# Nanobody variants against a UmuDC operon protein-like protein

The target was a UmuDC operon protein-like protein from Alphaproteobacteria.

Target sequence: MTPALALSLKPDIPIPIGDIPADLRLRIVGAAGAGFPSPSQDWKEDCIDLVELLRLDRAASFVFRISGSSMLDAGLFDNDVVVVDRDGKPANGRIVIAIVDGGFVVRQLVVRQGVPYLEARNAGMVYEPTIADAGMGVEIWGVVRACVRNLQG

Starting nanobody: EVQLVESGGRLVRTGGSLRLSCAASGDISSILFMGWFRQAPGKEREVVAEIPRKGSTAWHADFVKGRFTISRDNAKNTVYLQMNSLKPEDTAVYYCAALLSIGEYQVKRHWGQGTQVTVSS

All structures and effects on binding were computed, and none was measured.

1. Given Leu32Trp, predicted binding stayed level, and the starting design remained the reference, the best design so far. In CDR1, the binder's Leu32 had rested against target Ile13. The larger indole also reached target Pro14 and Phe104, but binder Tyr105 lost its contact with target Lys10, so gain and loss may have cancelled.

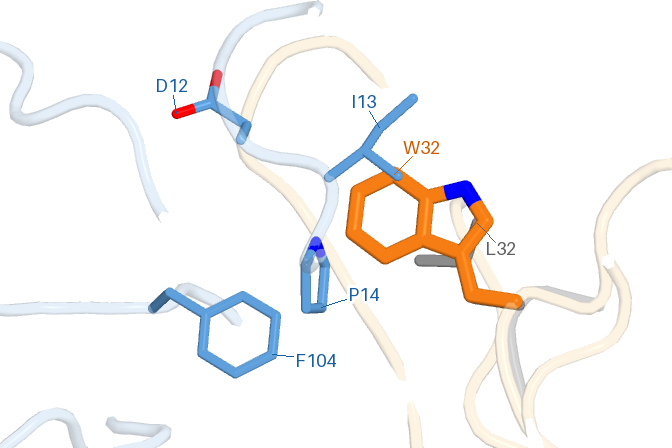
Leu32Trp beside target Asp12, Ile13, Pro14 and Phe104, with the old side chain gray, the new one orange and target residues blue. Here and below, any dashes link polar atoms that lie close in one sampled model; the text follows the consensus of the predictions, so the two can differ.

2. The Glu50Leu mutant was predicted to be an equivalent binder and was not kept. In CDR2, Glu50 had formed a salt bridge with target Arg86. The uncharged leucine found no lasting partner, and the nanobody docked differently, so the tie did not show that the bridge was dispensable in the original pose.

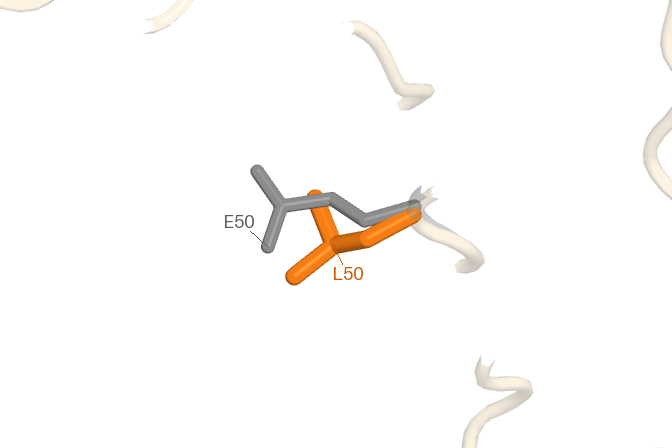
Glu50Leu, with the old binder laid onto the new pose and no target residue near enough to draw.

3. As a result of Trp59Gln/Leu99Trp, predicted affinity decreased. Trp59 in CDR2 had lain against target Ala60 and Arg86 and hydrogen-bonded to Asp87, while Leu99 in CDR3 had met target Ile99 and Phe104. The mutant could not be placed reliably. Either removing one ring or crowding in another could have been responsible.

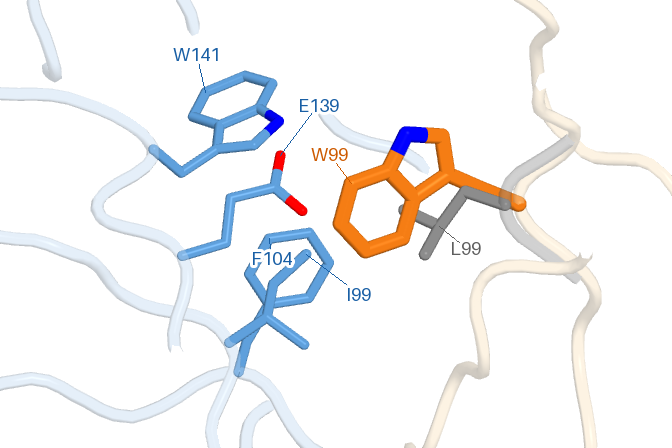
Leu99Trp, laid onto the reference pose, with target Ile99, Phe104, Glu139 and Trp141.

4. With Glu50Asp/Thr57Trp, computed binding stayed level, and the reference stood. The shorter Asp50 retained the salt bridge to target Arg86, and CDR2 position 57 exchanged target Ala59 for Pro16. Binder Tyr105 moved from target Lys10 to Pro11, Asp12 and Phe64, while binder Leu99 lost target Phe104. Contacts were rearranged without evident benefit.

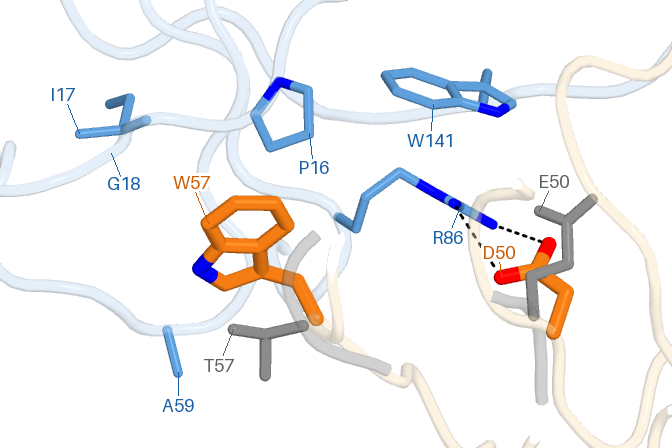
Glu50Asp/Thr57Trp with target Pro16, Ala59, Arg86 and Trp141.

5. For Thr57Tyr/Arg109Asn, the prediction was an impaired binder. Binder Thr57 had touched target Ala59, and Arg109 in CDR3 had paired with target Glu139. A neutral asparagine cannot form that salt bridge, but no dependable complex emerged, and the effects of the two edits could not be separated.

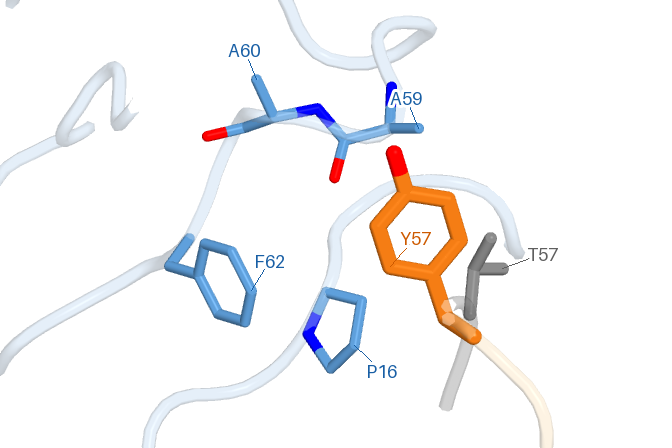
Thr57Tyr, laid onto the reference pose, with target Pro16, Ala59, Ala60 and Phe62.

6. Following Phe33Tyr/Ser101Leu, modelled affinity increased, and this mutant became the reference. In CDR1, Phe33 had nestled against target Pro14, Phe62 and Trp141. Tyrosine kept both aromatic partners, reached target Pro16 and hydrogen-bonded to the Pro14 backbone, as suits a ring tipped with a hydroxyl. In CDR3, Leu101 leaned on target Lys10, where serine had made no stable contact. Either edit, or both, could have supplied the gain.

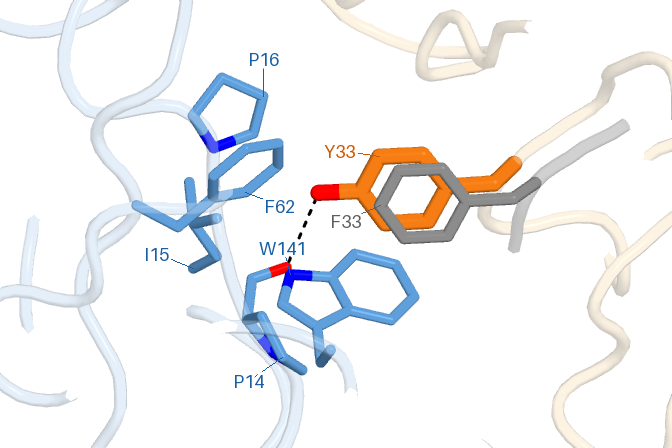
Phe33Tyr with target Pro14, Ile15, Pro16, Phe62 and Trp141.

7. Given Glu50Trp, predicted binding dropped sharply. The acid that had paired with target Arg86 was gone, and no reliable pose was found. Since leucine had removed the same charge without penalty in the starting design, the bulk of the indole was the likelier problem.

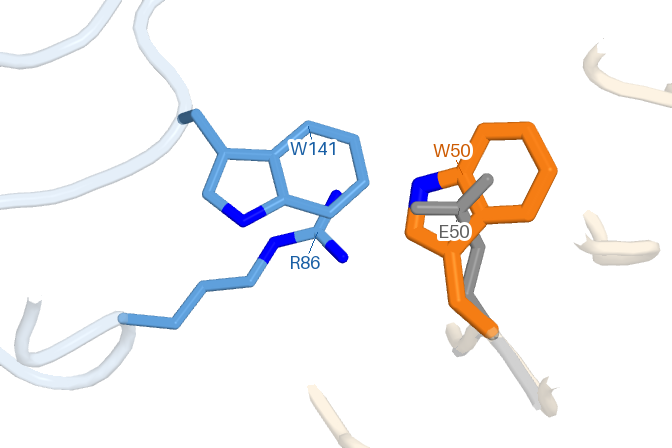
Glu50Trp, laid onto the reference pose, with target Arg86 and Trp141.

8. The Glu50Trp/Ala58Ser mutant was computed to be a severely impaired binder. In CDR2, Ala58 had only grazed target Ala59, whereas Glu50 had held the bridge to target Arg86. The pose was again uncertain. Glu50Trp alone had sufficed for a large loss, and the serine did not rescue it.

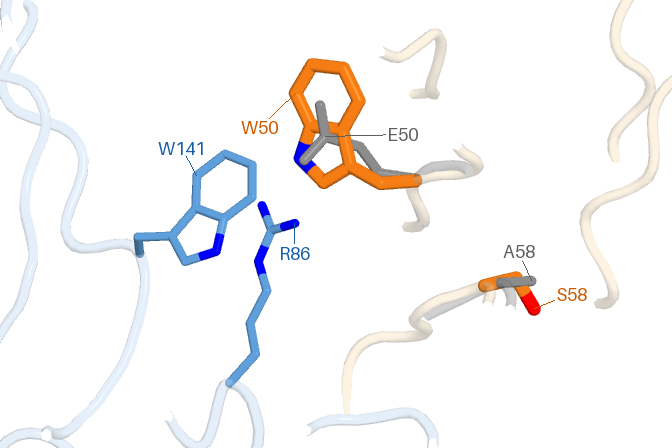
Glu50Trp/Ala58Ser, laid onto the reference pose, with target Arg86 and Trp141.

9. As a result of Trp59Asp/Gln106Lys, expected affinity decreased greatly, leaving no trustworthy pose. Aspartate removed the ring that had covered target Ala60 and Arg86, and would have brought a like charge near target Asp87. Gln106 in CDR3 had merely brushed target Asp101, Gly102 and Gly103. Position 59 was thus the stronger suspect, although it was never edited alone.

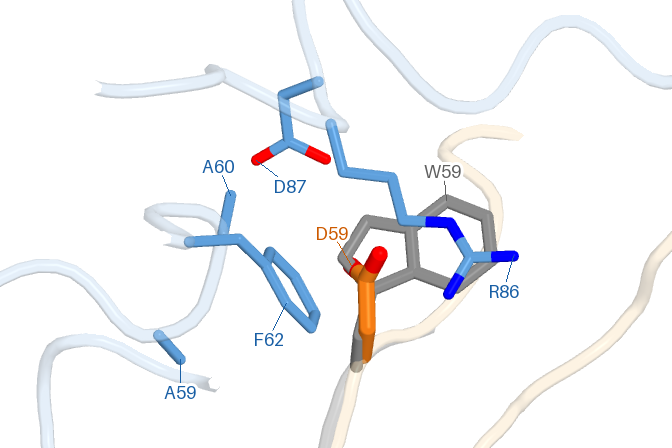
Trp59Asp, laid onto the reference pose, with target Ala59, Ala60, Phe62, Arg86 and Asp87.

10. With Leu99Gln, modelled binding dropped steeply. Binder Leu99 had sat against target Ile99, Phe104 and Trp141, a hydrophobic patch on the strands, and the mutant had no well-defined placement. Glutamine is similar in size but polar, so the loss probably reflected the cost of burying an amide among nonpolar groups.

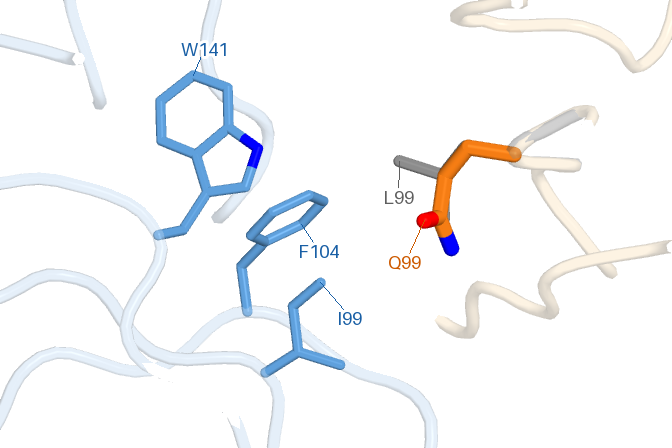
Leu99Gln with target Ile99, Phe104 and Trp141.

11. The predicted verdict on Leu101Ile was an equivalent binder, so leucine stayed. Binder Leu101 had touched target Lys10, whereas isoleucine made no persistent contact. That contact therefore seemed to matter little, which hinted that Tyr33 had contributed more to mutant 6.

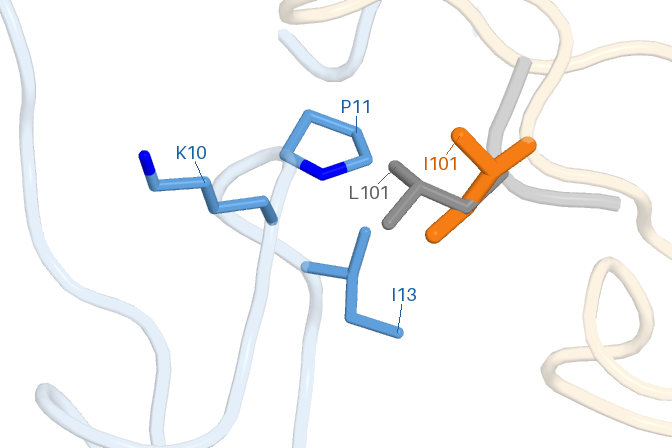
Leu101Ile with target Lys10, Pro11 and Ile13.

12. After Thr57Tyr, computed affinity decreased. In this reference, binder Thr57 had contacted both target Pro16 and Ala59, and tyrosine kept only Pro16. Yet tryptophan had also given up Ala59 in mutant 4, in another background, without a net loss. The contacts alone did not explain the difference.

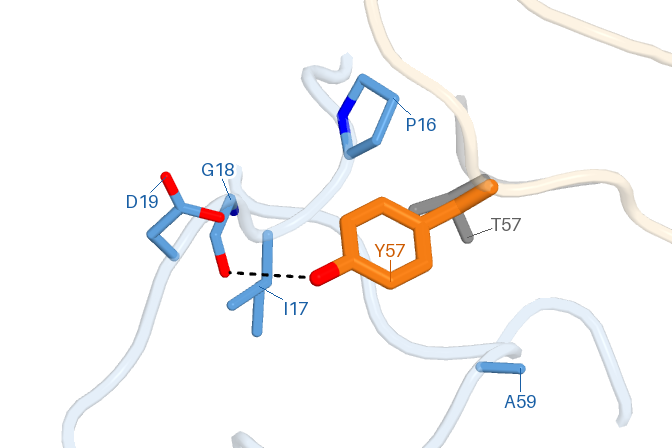
Thr57Tyr with target Pro16, Ile17, Gly18, Asp19 and Ala59.

13. Given Tyr33Asp, predicted binding fell far below the reference, and no convincing complex formed. Binder Tyr33 had bonded to the backbone of target Pro14 and fitted against Pro16, Phe62 and Trp141. A short, charged side chain presumably could neither fill that space nor shed its water cheaply among those rings.

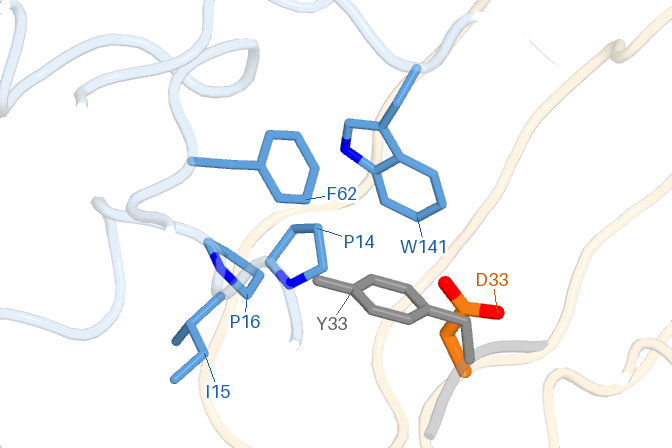
Tyr33Asp, laid onto the reference pose, with target Pro14, Pro16, Phe62 and Trp141.

14. The Ser56Lys mutant was predicted to be an improved binder and became the reference. This CDR2 position hydrogen-bonded through its backbone to target Asp19 both before and after, so no new contact accounted for the gain. Longer-range attraction between the lysine and that acid was plausible, but no salt bridge appeared.

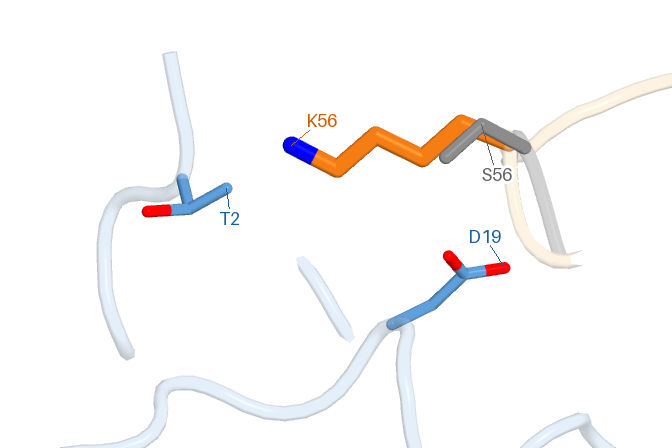
Ser56Lys with target Thr2 and Asp19.

15. As a result of Glu50Tyr, modelled affinity decreased sharply. The binder lost the carboxylate that had faced target Arg86 and could not be docked with confidence. Tyrosine thus behaved like tryptophan, whereas leucine and aspartate had been tolerated, suggesting too little room for an aromatic ring.

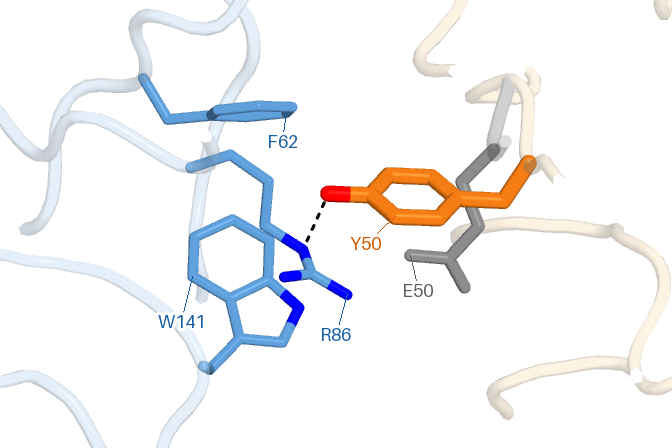
Glu50Tyr with target Phe62, Arg86 and Trp141.

16. With Tyr33Val/Tyr105Ser, expected binding dropped heavily, and the pose was unresolved. Valine lacked the ring and hydroxyl with which binder Tyr33 had engaged target Pro14, Pro16, Phe62 and Trp141. Serine removed the CDR3 ring that had rested on target Pro11 and Asp12. The loss resembled that of Tyr33Asp, but could not be assigned to one edit.

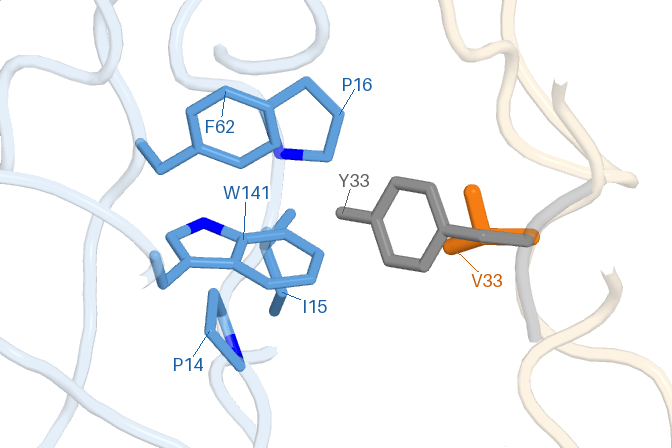
Tyr33Val, laid onto the reference pose, with target Pro14, Pro16, Phe62 and Trp141.

17. For Tyr105Arg, the computed verdict was an improved binder, which became the reference. Tyrosine had lain against target Pro11 and Asp12. Arginine kept Pro11, gave up Asp12 and hydrogen-bonded to target Ser67. Its long stem and polar tip probably suited these loops by combining packing with the reach to find a new partner.

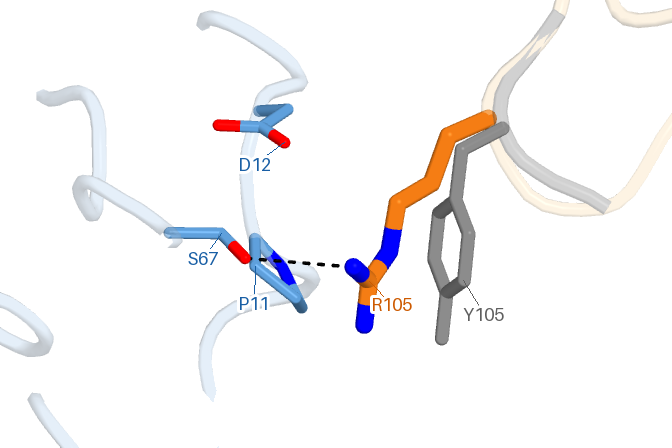
Tyr105Arg with target Pro11, Asp12 and Ser67.

18. Following Tyr33Phe/Gln106Gly, predicted affinity decreased. Binder Phe33 touched target Pro14, Phe62 and Trp141 but lacked the hydrogen bond and the Pro16 contact, while binder Gly106 only skimmed target Gly102. In CDR2, Lys56 and Thr57 lost their backbone bonds to target Asp19, Thr57 traded target Pro16 for Ala60 and Phe62, and Glu50 gained packing against target Arg86. This fitted a role for the tyrosine hydroxyl, though glycine might also have loosened CDR3.

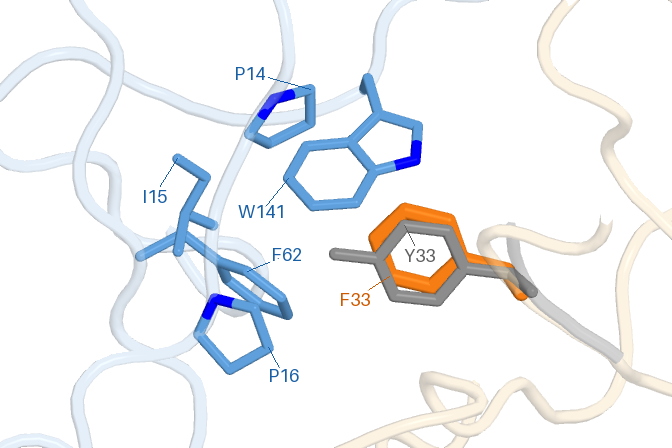
Tyr33Phe with target Pro14, Ile15, Pro16, Phe62 and Trp141.

The best design overall was mutant 17, which carried Phe33Tyr/Ser56Lys/Ser101Leu/Tyr105Arg. It had a confidently modelled interface and was predicted to bind far better than the start.

Final sequence: EVQLVESGGRLVRTGGSLRLSCAASGDISSILYMGWFRQAPGKEREVVAEIPRKGKTAWHADFVKGRFTISRDNAKNTVYLQMNSLKPEDTAVYYCAALLLIGERQVKRHWGQGTQVTVSS

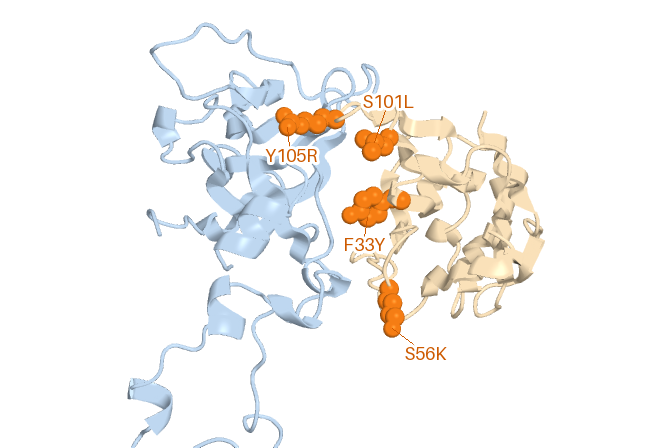
The whole final complex, with the target pale blue, the binder pale orange and side chains that differ from the start as orange spheres.

Against this target, the predictions favored a nonpolar core made by two binder positions. Position 33 called for an aromatic ring against target Phe62 and Trp141, preferably a tyrosine able to bond to the Pro14 backbone. Position 99 suited leucine, against target Ile99, Phe104 and Trp141.

Around that core, the favored design paired binder Glu50 with target Arg86 and binder Arg109 with target Glu139, and set binder Trp59 against target Ala60, Arg86 and Asp87, although positions 59 and 109 were tested only in double mutants. Binder Val107, never edited, bonded backbone to backbone with target Gly102. Lysine at binder position 56 and arginine at 105 each improved predicted binding on their own.

The predictions argued against aromatic bulk at binder position 50, an acid at 33, a polar amide at 99 and tyrosine at 57, and, less certainly, against replacing Trp59 with a smaller polar residue.